Side-chain changes in a nanobody against a minor tail protein

A tryptophan on a helix marks the site considered here on the target, a minor tail protein. Acidic residues lie earlier along the helix, and proline-bearing loops flank it. The binder is a nanobody, with binding loops CDR1, CDR2 and CDR3. All structures and binding effects below are computed predictions, not laboratory measurements.

Target sequence: MTHPDTDPDNPVNAMNGDEFPLPAVLTVLVGSNDRPFCTLGNLYRILGFLLKDRSVDPDDPDARGIPRAELIDEAIDVCRPWIVKQRPDLAVVAKTRATTDTGILSWIAEQESRFGATVTLAPLPKGGSK

Starting nanobody: EVQVVESGGGLVQPGGSLRLSCAASGFSSTVRIFFMAWYRQAPGNQHERVAIIFSRGKAFYRDSVKGRFTISRDNAKNTGYLQMNSLKSEDTAVYYCATEVYDPLDLQDWSHNWGQGTQVTVSS

Co-folded model of the target and the binder:
């Protein structure tokens, strides 16, 4: 069975990755700053890690690291396709309709049983500026 | 190749208004504009950022233009705007649009792009 971690074309196989709870990854994939499936600390940690080589600071486009609170949803938008590139199997998860706390917790548990409790991800590559 | 073209500059009296446009083109339909920003440069001075707007509409302004200038963007047209009201002689400069773009299908293709500038002259 080909797992994304063993695919030689997957960027994570360059072994610069870190591990993140699946609910934080799901928040980037199908959640938002106002609808997280994890603590906001875990959301900011995954976004800061994925964007550590990019600038999201409006006062310094070359600054790197954790996005300002006002730009979290914009950061999610940038990071979502990068997560899908690294874990294309997770693209099917973007279909939850759960709206209650109990329903969301059940949905999270279902995804964890399907995909594991954590996901290894690499940060976005350094951008080419022209 | 991404192209950025400014328009809407001109001569205006103090207290007047102008609306600048920034049209970005030359990229595939999958490319997204992360931010659009307006910079200005008067002769002999360094560039200064006037306003910046991000993909979901969050905007930030230089203190000297807050309340007078409004940045906006139309993502369907890949076009940004700078509405400049209550113009002052110190607003006289060449105004440049800058964009940062990325392609979700090729995330190493992240670039900064500048236009050629449009002259704004506020004279009394």

Residues are numbered sequentially along each chain, not by an antibody scheme. Each variant is made from and compared with the current lead, the best design so far.

Q: Is it true that the F34V variant is predicted to bind more poorly than the starting nanobody?

A: Yes, predicted binding is weaker, and the change is dropped. Phe34 in CDR1 rests against target Val56, Glu74 and Val78, whereas the valine variant has no reliable bound structure. Valine may be too short to reach this patch.

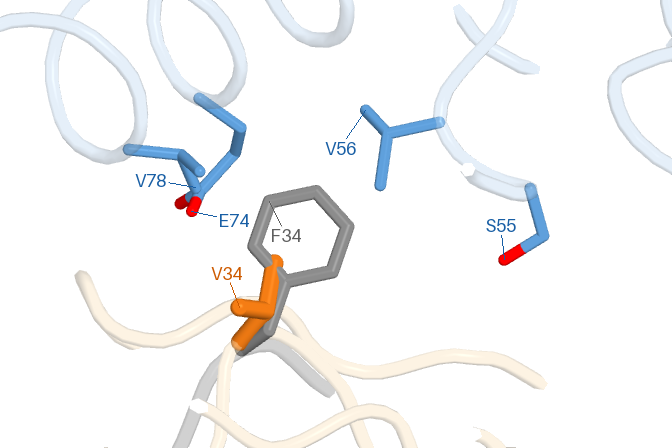
F34V beside target Val56, Glu74 and Val78, with the old side chain gray, the new one orange and target residues blue. Throughout, dashed lines are the polar contacts of just the one model drawn; the description keeps to bonds found in a majority of the models.

Q: Could F54L with K58H cost the binder some of its grip?

A: Yes, the modelled grip loosens, so neither is kept. In CDR2, Phe54 lies against target Pro58 and Leu71, and Lys58 against target Glu70 and Leu71. The variant cannot be placed with confidence. Losing either the broad ring or the positive charge near an acid could be responsible.

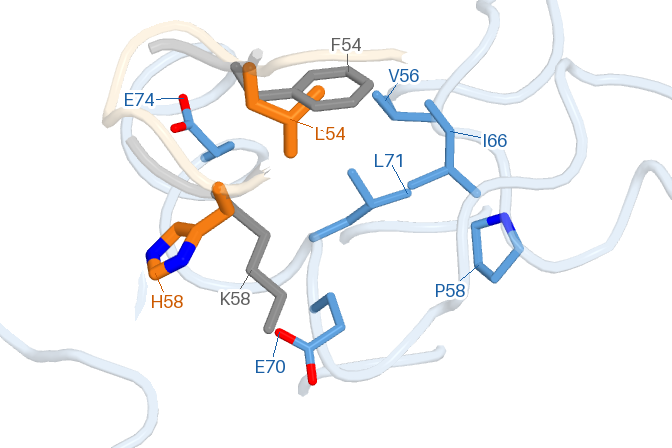
F54L and K58H with target Pro58, Glu70, Leu71 and Glu74.

Q: Is complex formation favoured or disfavoured by R56N with H112T?

A: Disfavoured, by prediction, and the current lead stands. Arg56 in CDR2 forms a salt bridge with target Asp77 and lies along Asp73 and Glu74, while His112 in CDR3 only grazes the target's C-terminal end. No dependable complex emerges. Losing the arginine is the likelier cause, though this pair cannot establish that.

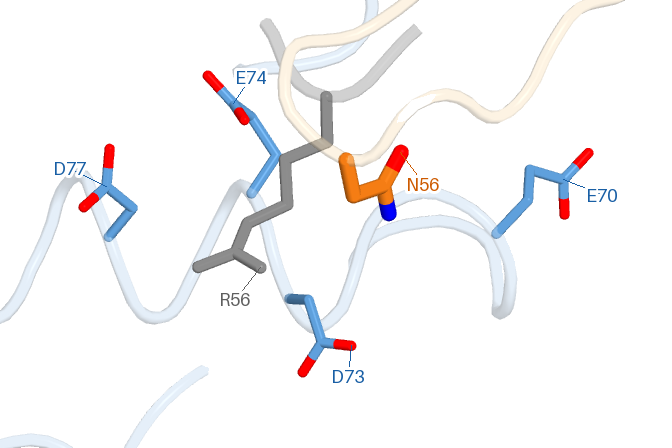
R56N with target Glu70, Asp73, Glu74 and Asp77.

Q: Should we expect the I52F variant to bind more poorly than the current lead?

A: Yes, its computed binding is poorer, so Ile52 stays. This CDR2 residue just brushes target Pro58. With phenylalanine the binding geometry is uncertain, perhaps because there is no room for a rigid ring.

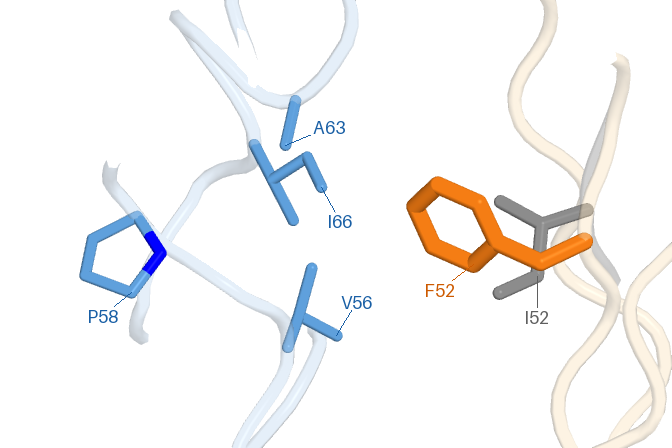
I52F with target Val56, Pro58, Ala63 and Ile66.

Q: Could Q108G with S111T loosen the binder's hold?

A: No, the predicted hold is about the same, and the current lead is retained. In CDR3, Gln108 leans on target Pro125, while glycine only skims that loop. Binder Ser111 grazes target Gly128, and threonine makes no lasting contact. Neither original side chain seems essential.

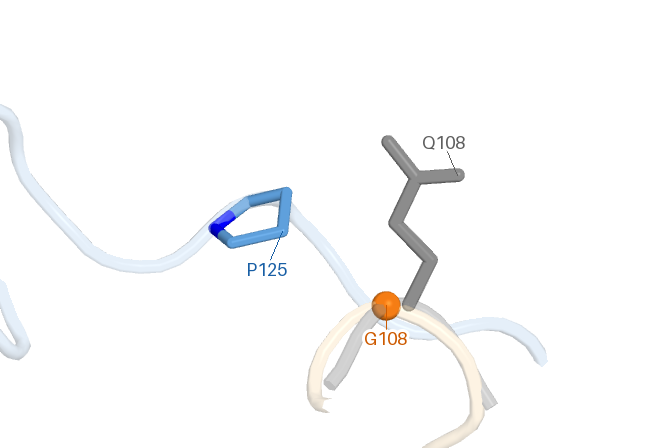
Q108G beside target Pro125.

Q: Does R56H favour or disfavour the complex?

A: It disfavours the modelled complex and is set aside. The arginine's salt bridge to target Asp77 is given up, and no trustworthy arrangement results. Histidine is shorter and mostly uncharged at neutral pH, so it probably serves this acidic patch poorly.

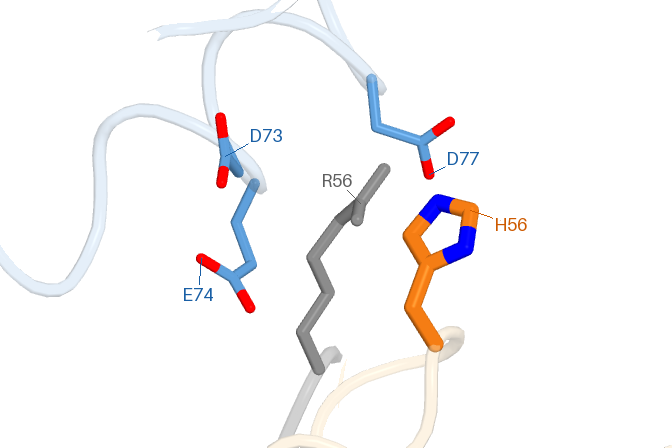
R56H with target Asp73, Glu74 and Asp77.

Q: Is it true that the R56S variant is a poorer predicted binder than the current lead?

A: Yes, and binder Arg56 remains. Where the variant sits is unclear, but small, neutral serine is unlikely to span target Asp73, Glu74 and Asp77 as arginine does. Polarity alone appears insufficient here.

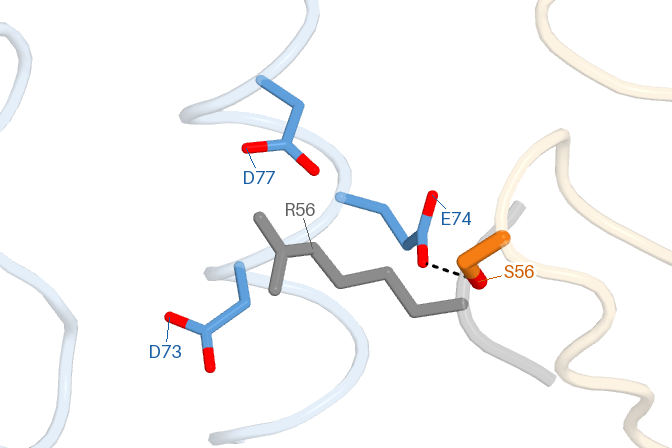
R56S with target Asp73, Glu74 and Asp77.

Q: Could W110Q cost the binder some grip?

A: Yes, the computed grip weakens, and tryptophan is kept. Trp110 in CDR3 touches target Arg54, Val78, Leu124 and Gly127, bridging helix and loops. The variant has no convincing bound position, plausibly because glutamine lacks that wide nonpolar face.

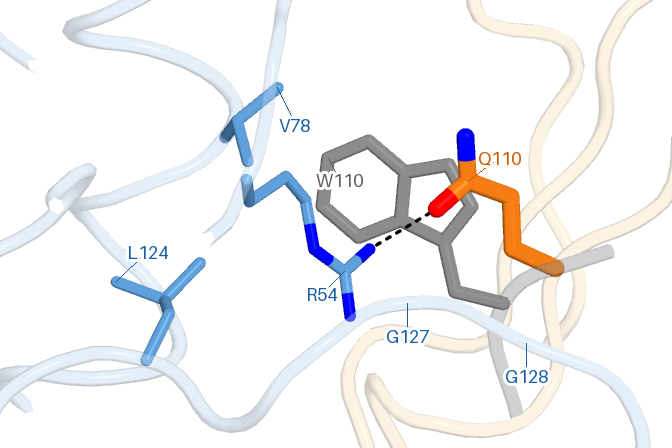
W110Q among target Arg54, Val78, Leu124 and Gly127.

Q: Is complex formation favoured or disfavoured by L107Y?

A: Strongly favoured in the prediction, and this variant becomes the current lead. Leu107 in CDR3 contacts only target Trp82, the helix tryptophan. Tyrosine keeps that contact, reaches target Leu124 and Pro125, and hydrogen bonds to the backbone of Val78 and Trp82, while its own backbone bonds to target Arg54. Elsewhere, binder Arg32 gains a hydrogen bond to the backbone of target Asp77, and binder Trp110 loses touch with Leu124. A larger ring with a polar tip seems to suit a nonpolar recess edged by accessible backbone.

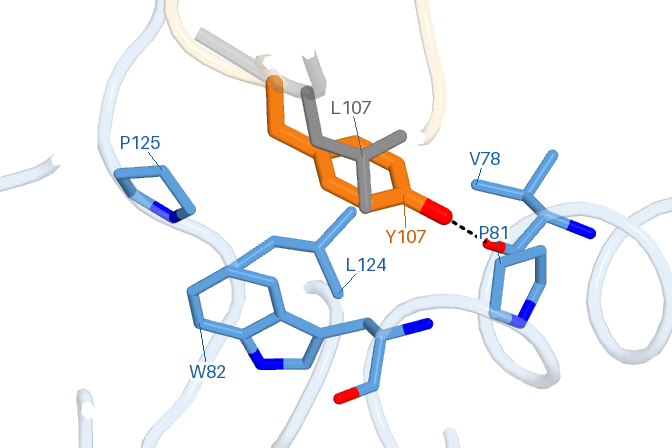
L107Y with target Val78, Pro81, Trp82, Leu124 and Pro125.

Q: Should we expect the D109N variant to bind more poorly than the current lead?

A: No, it is predicted to bind more strongly, and it takes over as the current lead. Neither residue at this CDR3 position makes steady contact with the target, and binder Tyr107 loses its hydrogen bond to target Trp82, so the contacts do not explain the gain. Removing a negative charge may help against an acidic site.

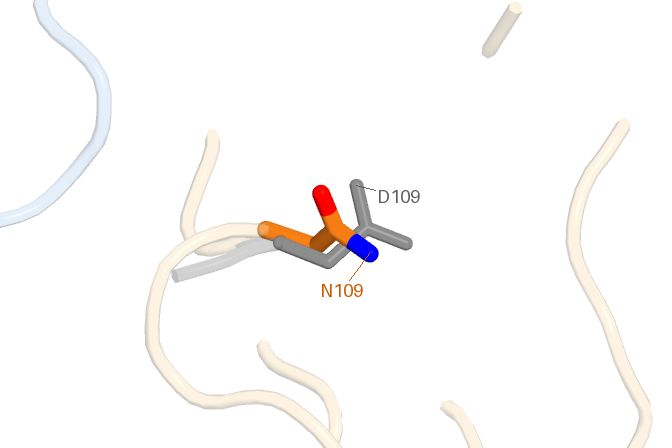
D109N, with no target residue near enough to draw.

Q: Could Y107F loosen the binder's hold?

A: Yes, the modelled hold slackens, so tyrosine stays. Phenylalanine still lies against target Trp82, Leu124 and Pro125 and also meets Pro81, but the hydrogen bonds to target Val78 and Arg54 disappear. Binder Arg32 also loses its bond to Asp77. Since only the hydroxyl is removed, that group probably helps anchor the loop.

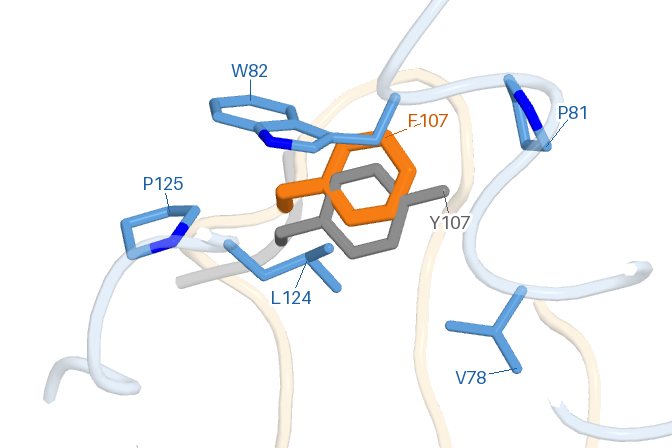
Y107F with target Val78, Pro81, Trp82, Leu124 and Pro125.

Q: Do F34L and S111L together favour or disfavour the complex?

A: They favour the predicted complex, and both enter the current lead. Binder Leu34 keeps only target Val56 from phenylalanine's contacts, while binder Phe54 now meets target Glu74 and binder Trp110 leaves Val56. Position 111 has no lasting contact before or after. Leucine at 34 may let its neighbours settle while reaching further than valine, but neither change can be credited alone.

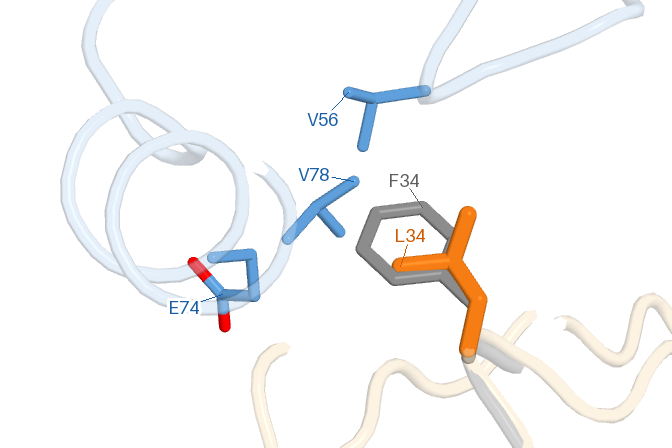
F34L with target Val56, Glu74 and Val78.

Q: Is it true that the variant with L34Y and Y102L is predicted to bind more poorly?

A: Yes, its predicted binding is far poorer, and both are discarded. In the current lead, Leu34 meets target Val56 and Tyr102 in CDR3 covers target Val78. The variant yields no reliable complex. Tyrosine may crowd position 34, leucine may leave Val78 uncovered, or both.

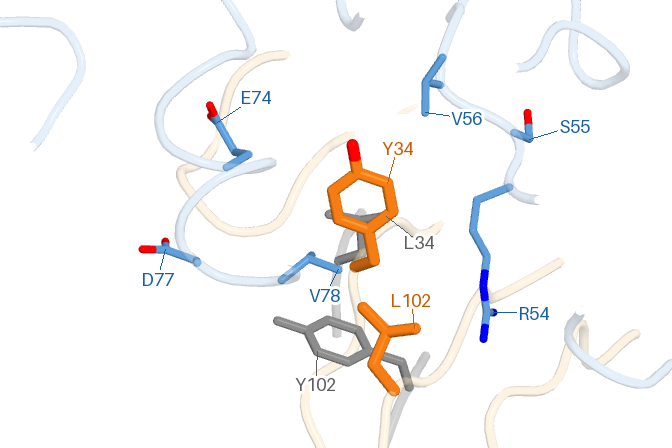
L34Y and Y102L with target Arg54, Val56, Glu74, Asp77 and Val78.

Q: Could R56D cost the binder some of its grip?

A: Yes, the computed grip loosens greatly, and the current lead is unchanged. The variant cannot be positioned with any certainty. Aspartate replaces the salt-bridge partner of target Asp77 with a negative charge, which Asp73, Glu74 and Asp77 probably repel.

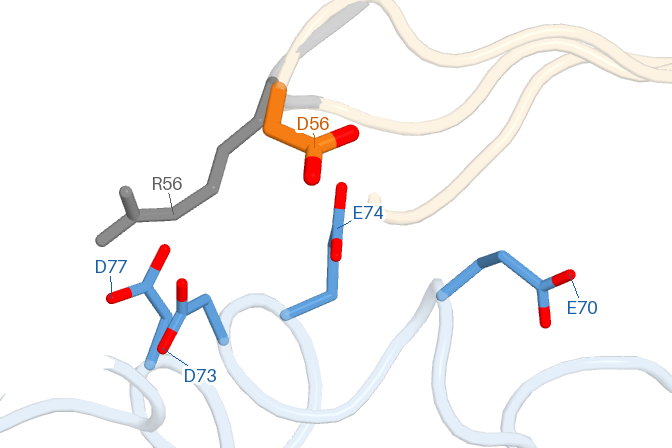
R56D laid onto the earlier design's pose, with target Glu70, Asp73, Glu74 and Asp77.

Q: Is complex formation favoured or disfavoured by F54L with F60M?

A: Disfavoured in the prediction, so neither is adopted. In CDR2, Phe54 rests on target Leu71 and Glu74, and leucine retains only Glu74. Binder Phe60 lies against target Arg68 and Glu70, whereas methionine finds no steady partner. Flat rings seem to cover this surface better, although the two effects are not separated.

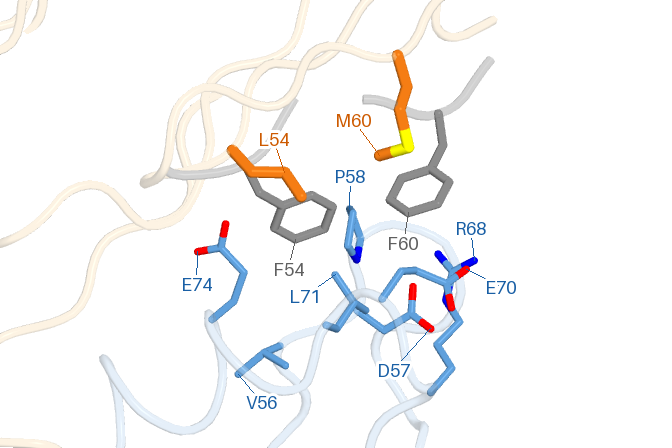
F54L and F60M with target Pro58, Arg68, Glu70, Leu71 and Glu74.

The best design overall carries F34L, L107Y, D109N and S111L. It is predicted to bind far better than the starting nanobody, and its interface is modelled with confidence.

Final nanobody: EVQVVESGGGLVQPGGSLRLSCAASGFSSTVRILFMAWYRQAPGNQHERVAIIFSRGKAFYRDSVKGRFTISRDNAKNTGYLQMNSLKSEDTAVYYCATEVYDPLDYQNWLHNWGQGTQVTVSS

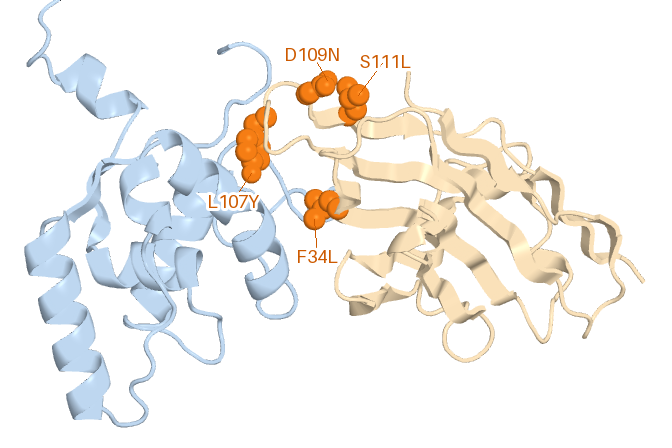
The whole final complex, with the target pale blue, the binder pale orange and side chains that differ from the start as orange spheres.

For this target, the predictions favour aromatic anchors in CDR3 and a positive charge in CDR2. Binder position 107 prefers tyrosine, with its ring against target Trp82, Leu124 and Pro125 and its hydroxyl bonded to the helix backbone. Position 110 prefers tryptophan across target Arg54, Val78 and Leu124. Position 56 prefers arginine, facing target Asp73, Glu74 and Asp77.

Around these anchors, the predictions favour neutral asparagine over aspartate at binder position 109. On the evidence of paired changes only, they also favour leucine at 34 and 111, and keeping Phe54, Lys58, Phe60 and Tyr102. Positions 108 and 111 appear tolerant. The choices to avoid are a shorter neutral or, above all, acidic residue at 56, valine at 34, phenylalanine at 52, and loss of the hydroxyl at 107 or the large ring at 110.